Researcher: The target is a Ysc84 actin-binding domain-containing protein from Gemmatimonadota: MDPSCPAVRRSIAMPLCLSRCFALGVQLGLLVPAAQAQSQPHEKLAERARRAGEIIAELVKEPDHSPPQSLLEKATCVAAVPEVVQVGLGLGGKVGFGLASCRTPAGWSLPTFVGLKGGTFGLQIGGQAADVVLVFLNQNAPRLIAASSFDLGGQASVAAGPVGRNLSAETDYKLTAEIYTYSKTKGLFAGINLAGTKWEIDSKANKAVYGGSRSADVKGLLATSGTGGPGLVQPFLNSLQKNIGPLKP

The starting design is a 94-residue minibinder: SEEERRRRNRRYRRERLMRYLMGEIVTVTKKYGPDFGKKFGKAAAAGDKKEMDKATAKFKANFDKEFDKVYDKAQDDEPSDETKEELFRREERQ

Folding the sequences together gives this model.
């Protein structure tokens, strides 16, 4: 029989409980061994998320090369794909990996990890890398994004995004496509047309970050507020909140 | 510094992906290029746009099929930090 149990319930017993909780935390070592066991794939994915957040901040930095504020206010989902590599000699190919998030009533959703791939024909000579942002306007964008793959310009219309922070949708431009895309070359963003590029869910990354059952439900990820989600994705979500903001009524 | 290390790792990934993509373009060109060039060239000399489009579509379909292999490899085959450093040193010597 342990007579110390009643003493643990009182304030005087708090130091013993804190010692036991601290010792149990140290004994379990989950903070250290778990971080070491996950360091390689989580470091890569953390860098992807950090860069995706930086890309969003860079997108809105220069007024004359930023998307119109009126377009960003209508965005239902946003994807940032850092370092899309493109090479070619008349015939080309591109590959990139990024993150996408959608608006919910409680803020930007838990992101899905995504990939861009595809060939181009008759375009570039040499190789380059570009940061890419896709702005989705259709209310069905979370469903489209959650599909295992789709072709830009096929299942959803895509156009080069307009630039100019202060442009008005009523007088300066018309939004006729479902997806607007931007690329950074030489330090400035400009609209680009990515028709023919394939969008895919990065299922391996999702599984690494969210676990098997949650990663299988990408629609569920995009319907769930990112608040309180994994720390790894917060640089991207914080950047969306700061630079694009919540949905305006 | 940590920021310099991050920039170096991004450069390695970019260069590795460029090599994968260029290698695939070379592979597709060697494998399917002669047939494409013969059929497209014959159709172009005859002014036959339908056959030109058919040859182009077939070549693109073959390219896309091979490209999926490169994409899967780029997604999965991330070298360790030690392997990235060794590849960097080898590139500097060459």
């Amino acid at each position: 029989m342990d007579p110390s149990c009643p003493a643990v319930r009182r304030s005087i017993a708090m130091p013993l409980c804190l010692s036991r909780c601290f010792a149990l935390g140290v004994q379990l070592g989950l903070l250290v061994p778990a971080a070491q066991a996950q360091s390689q794939p989580h470091e890569k994915l953390a860098e992807r998320a950090r860069r995706a957040g930086e890309i969003i901040a860079e997108l809105v930095k220069e007024p004359d090369h930023s998307p119109p504020q009126s377009l960003l206010e209508k965005a239902t989902c946003v994807a940032a794909v850092p370092e899309v590599v493109q090479v070619g000699l008349g015939l080309g190919g591109k590959v990139g990996f990024g993150l996408a998030s959608c608006r919910t009533p409680a803020g930007w959703s838990l992101p899905t990890f995504v990939g861009l791939k595809g060939g181009t024909f008759g375009l570039q000579i040499g190789g380059q890398a570009a940061d890419v942002v896709l702005v989705f306007l259709n209310q069905n964008a979370p469903r489209l994004i959650a599909a295992s793959s789709f072709d830009l310009g096929g299942q959803a219309s895509v156009a080069a995004g307009p630039v100019g922070r202060n442009l008005s949708a009523e007088t300066d431009y018309k939004l006729t496509a479902e997806i607007y895309t931007y690329s950074k070359t030489k330090g400035l963003f400009a609209g680009i047309n990515l028709a023919g590029t394939k969008w895919e869910i990065d299922s391996k990354a999702n599984k690494a970050v969210y676990g098997g059952s949650r990663s299988a439900d990408v629609k569920g990820l995009l319907a769930t507020s990112g608040t309180g989600g994994p720390g790894l994705v917060q640089p991207f979500l914080n950047s969306l909140q700061k630079n694009i903001g919540p949905l305006k009524p | 510094s940590e920021e310099e290390r991050r920039r170096r790792n991004r450069r390695y990934r970019r260069e590795r992906l460029m090599r994968y993509l260029m290698g695939e373009i070379v592979t597709v060109t060697k494998k399917y290029g002669p047939d494409f060039g013969k059929k497209f060239g014959k159709a172009a000399a005859a002014g036959d746009k339908k056959e030109m489009d058919k040859a182009t579509a077939k070549f693109k379909a073959n390219f896309d099929k091979e490209f999926d292999k490169v994409y899967d490899k780029a997604q999965d085959d991330e070298p360790s930090d030690e392997t990235k450093e060794e590849l960097f040193r080898r590139e500097e010597r060459q």

What does the site look like?

Modeller: The target's strands present hydrophobic residues, including V85, V87, L91, V95, F97 and F121, among glycines such as G92, G118 and G119. Its helices add charged residues, including K44, E47 and K204. All structures and binding outcomes here are computed predictions, not measurements.

Researcher: Does the F63M mutant retain, exceed or fall short of the starting design's binding?

Modeller: F63 is in the binder's second helix, and its contacts are uncertain because the starting design cannot be placed reliably on the target. The mutant far exceeds it in predicted binding and becomes our reference, the design that subsequent mutations build on. M63 rests against target L91, G119, T120 and F121. Flexible methionine may fit this surface better than a rigid ring.

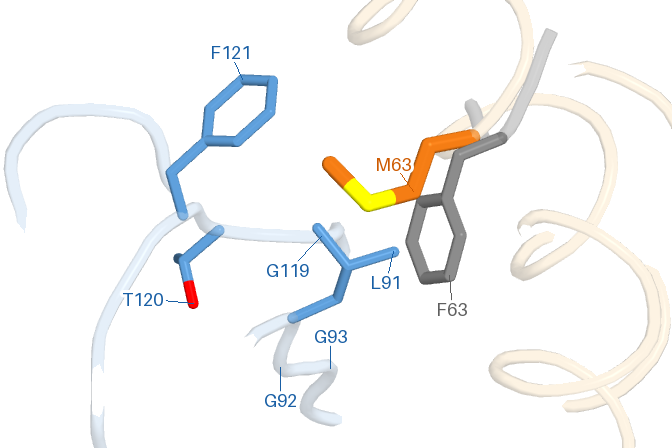
F63M near target L91, G119 and F121, with the old side chain gray, the new one orange and target residues blue. In every panel, a dashed line is a polar contact in that particular model; the text follows the consensus of the predictions, so the two can differ.

Researcher: I'm tempted to drop F59A/F67M. Would I miss a better binder?

Modeller: In the second helix, binder F59 touches target L91 and F121, while binder F67 covers target G92, G93, G118 and G119. Yes, keep it: it is predicted to bind better and becomes the reference. The pose shifts, with A59 keeping both partners and M67 touching target G93 and G118. Less bulk may let the helix settle, though neither mutation can be credited alone.

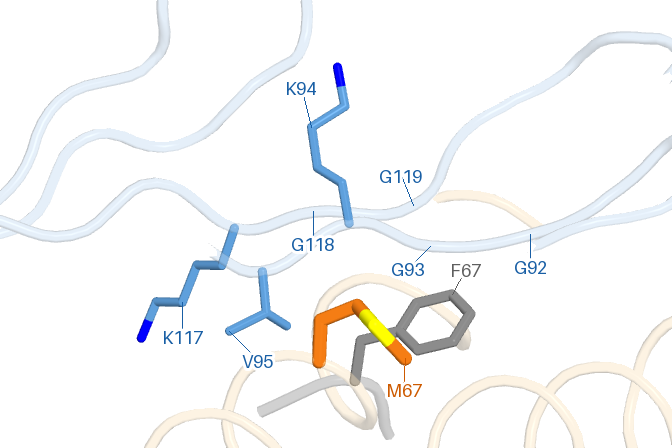
F67M near target G92, G93, G118 and G119.

Researcher: Is F36W/Q75M a gain-of-affinity pair?

Modeller: Binder F36, in the first helix, touches target L91 and F121. Binder Q75, in the second, touches target F97 and K204 and hydrogen-bonds to D202. No, predicted affinity drops sharply. In a shifted pose, W36 keeps both partners, but M75 only grazes target K44. Losing the glutamine's contacts may hurt, as may the larger ring.

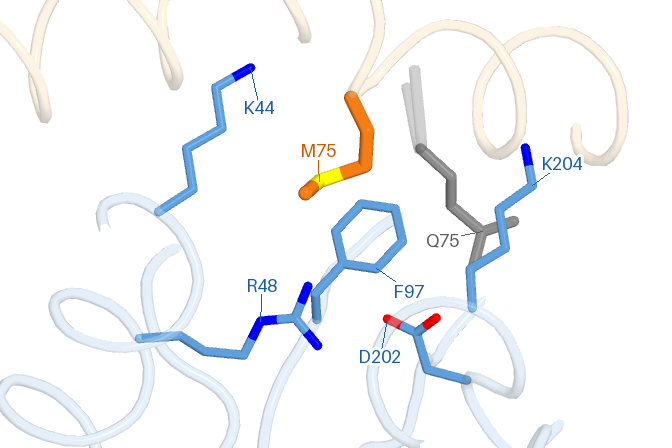
Q75M with target K44, F97, D202 and K204.

Researcher: What is the impact of A59R on binding strength?

Modeller: Binder A59 sits against target L91 and F121. Predicted binding strength decreases. Arginine reaches the same pair, but the pose moves. A long, charged side chain probably suits this hydrophobic patch poorly.

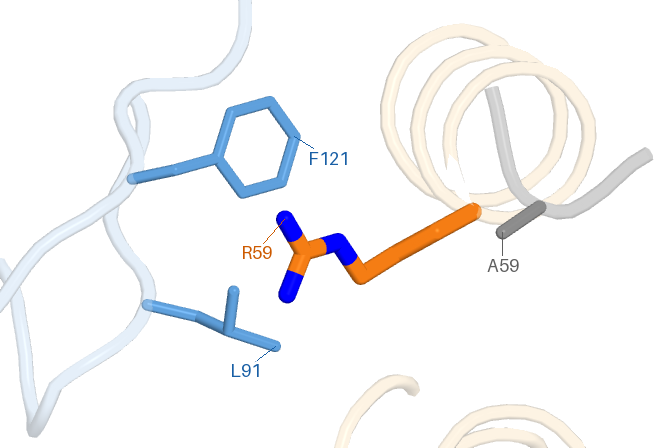
A59R beside target L91 and F121, with the old binder laid onto the new pose.

Researcher: Is complex formation favoured or disfavoured by P79L/K84D?

Modeller: Binder P79 ends the second helix without a steady contact, and K84, in the third, brushes target E43. Formation is predicted to be favoured, and this mutant becomes the reference. L79 nestles against target L45 and K204, while binder D84 grazes target K44. The pose shifts, and binder R6 gains a salt bridge to target E47. Leucine's added packing is a plausible cause, but its effect is not isolated.

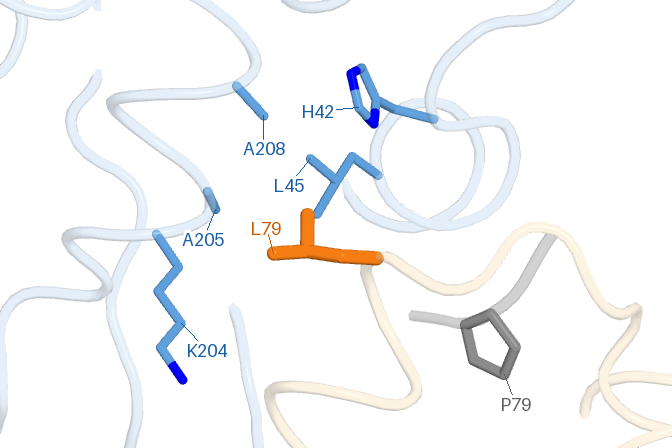
P79L near target L45 and K204, with the old binder laid onto the new pose.

Researcher: Would ordering L17R give me a better binder than I have now?

Modeller: L17, in the binder's first helix, lies against target V85 and V95. No, the prediction is a worse binder. The pose changes, and R17 only skims target F97. Trading hydrophobic contact with the valines for a charge is the likely cost.

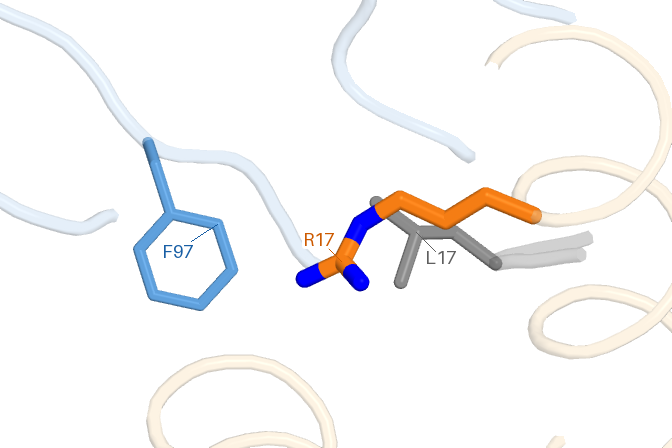
L17R near target F97, with the old binder laid onto the new pose.

Researcher: Does M67T retain, exceed or fall short of the reference's binding?

Modeller: Binder M67 now rests on target G118. The mutant retains about the same predicted binding, so the reference keeps methionine. Threonine touches the same glycine, suggesting that this contact needs no long side chain.

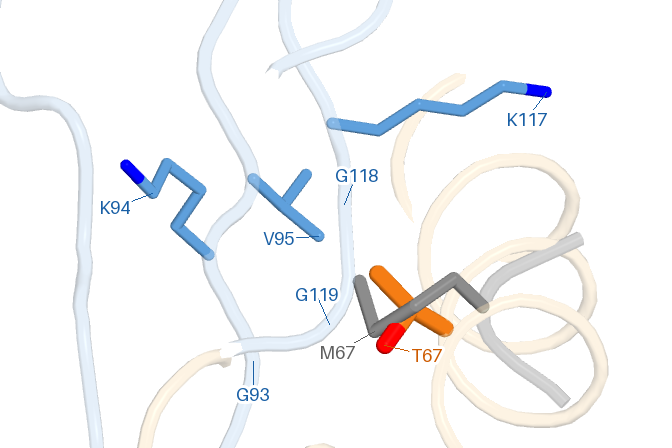
M67T near target G93, K117 and G118.

Researcher: Would dropping L17W/M63L mean missing a better binder?

Modeller: Binder L17 touches target V85 and V95, and binder M63 touches target L91, G92 and G119. No, drop it: predicted binding declines. In the altered pose, W17 has no steady partner, and L63 keeps target L91 and G119 but loses G92. Tryptophan may be too bulky, or branched leucine less adaptable than methionine.

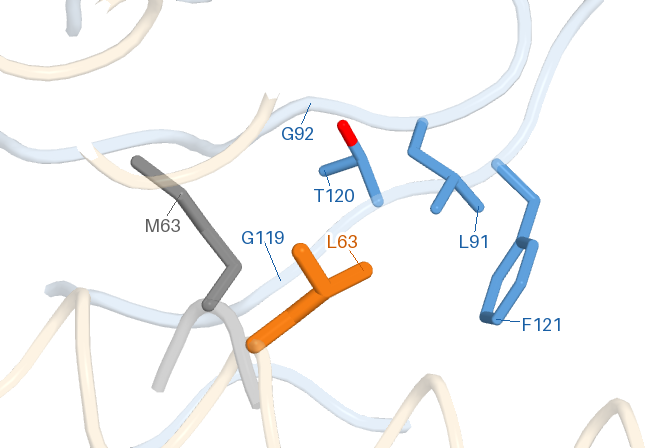
M63L near target L91, G92 and G119, with the old binder laid onto the new pose.

Researcher: Does D64P/Y71Q gain affinity?

Modeller: Both lie in the binder's second helix. D64 hydrogen-bonds to the backbone of target G119, and binder Y71 lies across target F97, G115 and K117. No, modelled affinity falls. P64 touches target G118 and K198 without that bond. Binder Q71 keeps target F97 and hydrogen-bonds to K117 and E200. These bonds may not repay the lost ring, and proline may strain the helix.

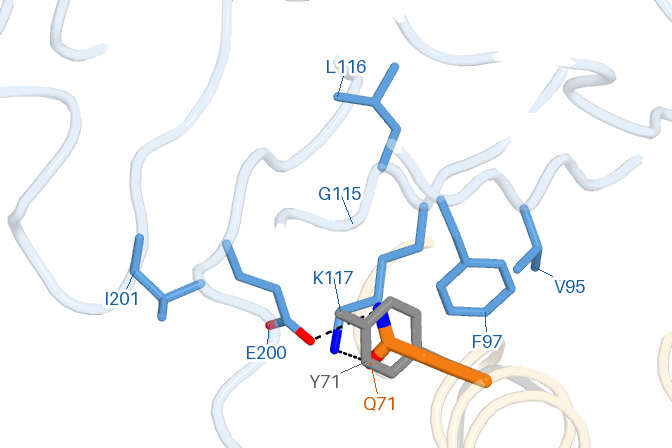
Y71Q near target F97, G115, K117 and E200.

Researcher: How does I25F/F36L affect binding strength?

Modeller: In the first helix, binder I25 touches target V87 and G92, and binder F36 touches target F121. Computed binding strength decreases. F25 meets target L91 instead, and binder L36 has no lasting contact. Both remain hydrophobic, so shape and reach probably matter at one or both positions.

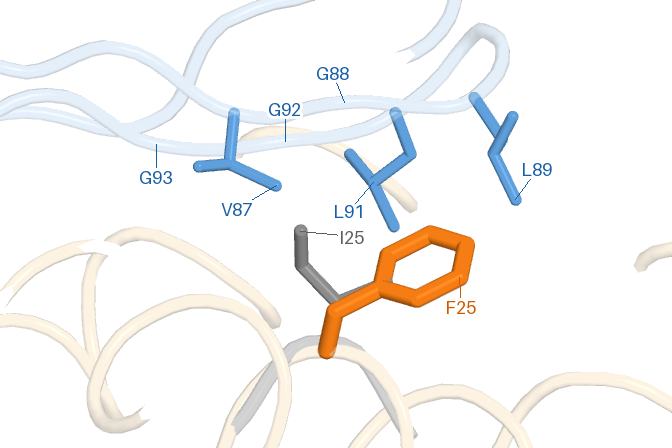
I25F near target V87, L91 and G92.

Researcher: Does K60L/E82G favour or disfavour the complex?

Modeller: Binder K60, in the second helix, touches target G119 and G196, hydrogen-bonding to the latter's backbone. Binder E82, in a loop, bonds through its own backbone to target K44. The complex is disfavoured in the prediction. L60 touches target G119 and T120, while binder G82 hardly reaches target K44. Both hydrogen bonds disappear, which may explain the decline: leucine's side chain cannot donate one, and glycine may loosen the loop.

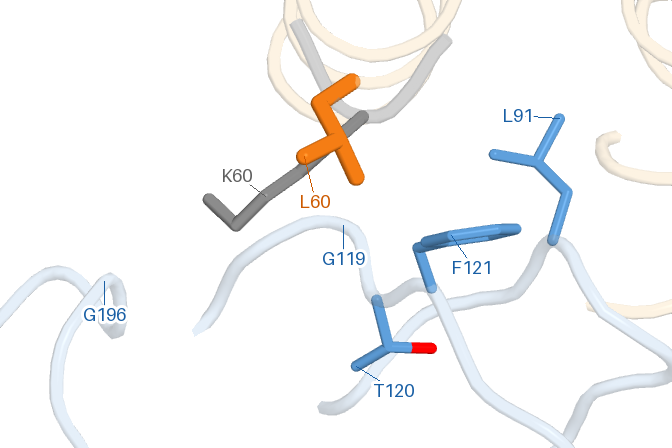
K60L near target G119, T120 and G196.

Researcher: Would ordering Q75E get me a better binder?

Modeller: Binder Q75 touches target F97, D202 and K204, with a hydrogen bond to D202. No, an equivalent binder is expected, and the reference stays. E75 keeps those neighbours but loses the bond and puts a negative charge near target D202. Packing may matter more here than the bond, or target K204 may offset the repulsion.

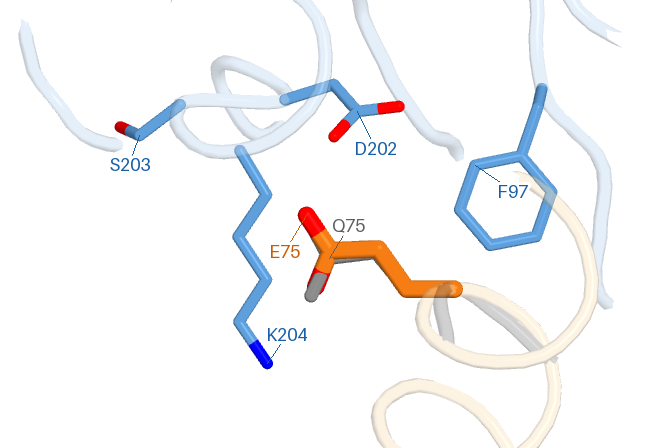
Q75E near target F97, D202 and K204.

Researcher: Does Y71A/D84S match, exceed or fall short of the reference?

Modeller: Binder Y71 spans target F97, G115 and K117, whereas binder D84 only brushes target K44. It falls short in predicted binding. The pose shifts, A71 keeps only target F97, and binder S84 has no steady partner. Losing the ring is the likelier cause, consistent with the mutant containing Y71Q, although neither changes that position alone.

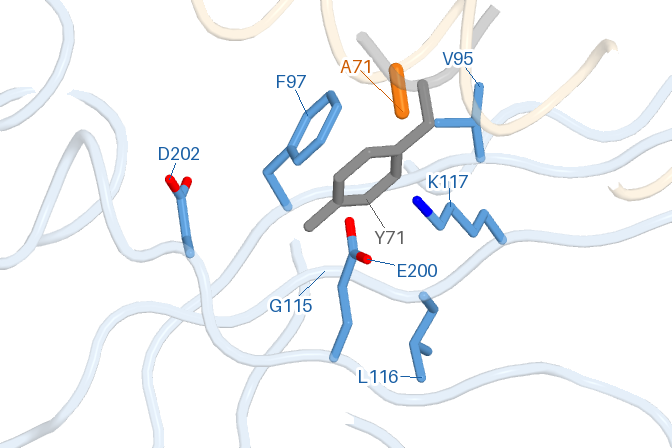
Y71A near target F97, G115 and K117.

Researcher: If I leave L21Y/D64E off the panel, do I miss a better binder?

Modeller: Binder L21, in the first helix, sits among target V85, Q86, V87 and G93. Binder D64 bonds to the backbone of target G119. No, leave it off: predicted binding declines steeply. The binder moves, with E64 making no steady contact and Y21 just grazing target V85. Tyrosine may not fit the leucine's space, and the longer glutamate may misplace the bonding group.

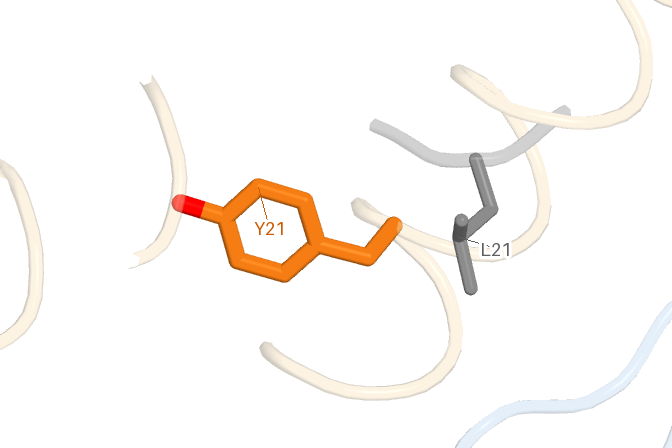
L21Y, with the old binder laid onto the new pose and no target residue close enough to draw.

Researcher: Is L21M/D84H a gain in affinity?

Modeller: Binder L21 has those same partners, and D84 lightly touches target K44. No, it reduces predicted affinity. In a shifted pose, H84 has no steady contact, and M21 touches target V85 and V95 but loses Q86, V87 and G93. Leucine's shape may fit better, though the histidine could also contribute.

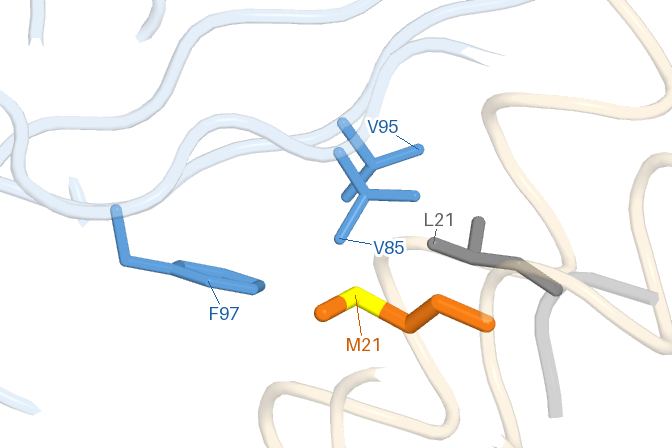
L21M near target V85, V95 and F97, with the old binder laid onto the new pose.

Researcher: What does A74V do to binding strength?

Modeller: A74, in the binder's second helix, touches target F97. Predicted strength is essentially unaffected, so alanine stays. Valine meets the same ring, and its extra bulk seems tolerated without adding much.

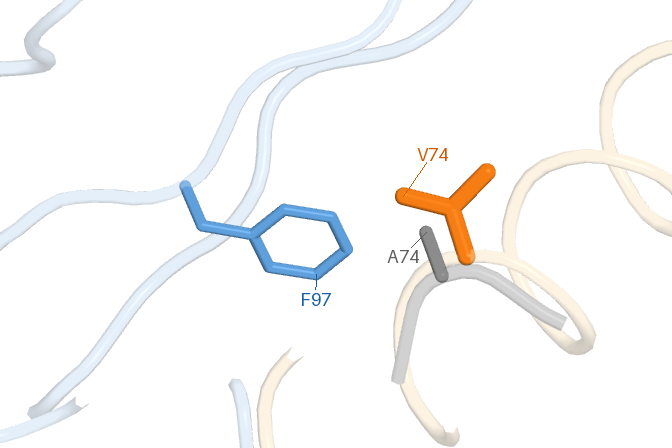
A74V beside target F97.

Researcher: Which design comes out best overall?

Modeller: The reference carrying F59A/F63M/F67M/P79L/K84D, which has a confidently modelled interface and is predicted to bind far better than the start: SEEERRRRNRRYRRERLMRYLMGEIVTVTKKYGPDFGKKFGKAAAAGDKKEMDKATAKAKANMDKEMDKVYDKAQDDELSDETDEELFRREERQ

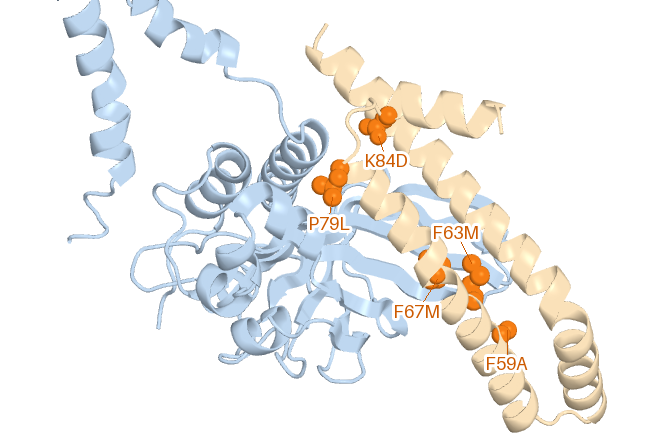
The whole final complex, with the target pale blue, the binder pale orange and side chains that differ from the start as orange spheres.

Researcher: So what does this target want from a binder?

Modeller: The predictions favour well-fitted hydrophobic side chains along its strands. The clearest case is methionine at binder position 63, against target L91 and nearby glycines. Binder L17, L21 and I25 cover the target's valines, while the rings of binder F36 and Y71 meet target F121 and F97, respectively. Leucine at binder position 79 extends the packing to target L45 and K204.

Polar contacts also appear worth keeping: binder K60 and D64 bond to the target's backbone, and the binder's loop bonds to target K44. Alanine suffices at binder positions 59 and 74, while 67 tolerates threonine and 75 tolerates glutamate.

The predictions argue against arginine at binder positions 17 and 59. Less certainly, because the evidence comes from paired mutations, they discourage aromatic rings at 17, 21 and 25, resizing the side chain at 36, proline at 64, removing the ring at 71 and methionine at 75.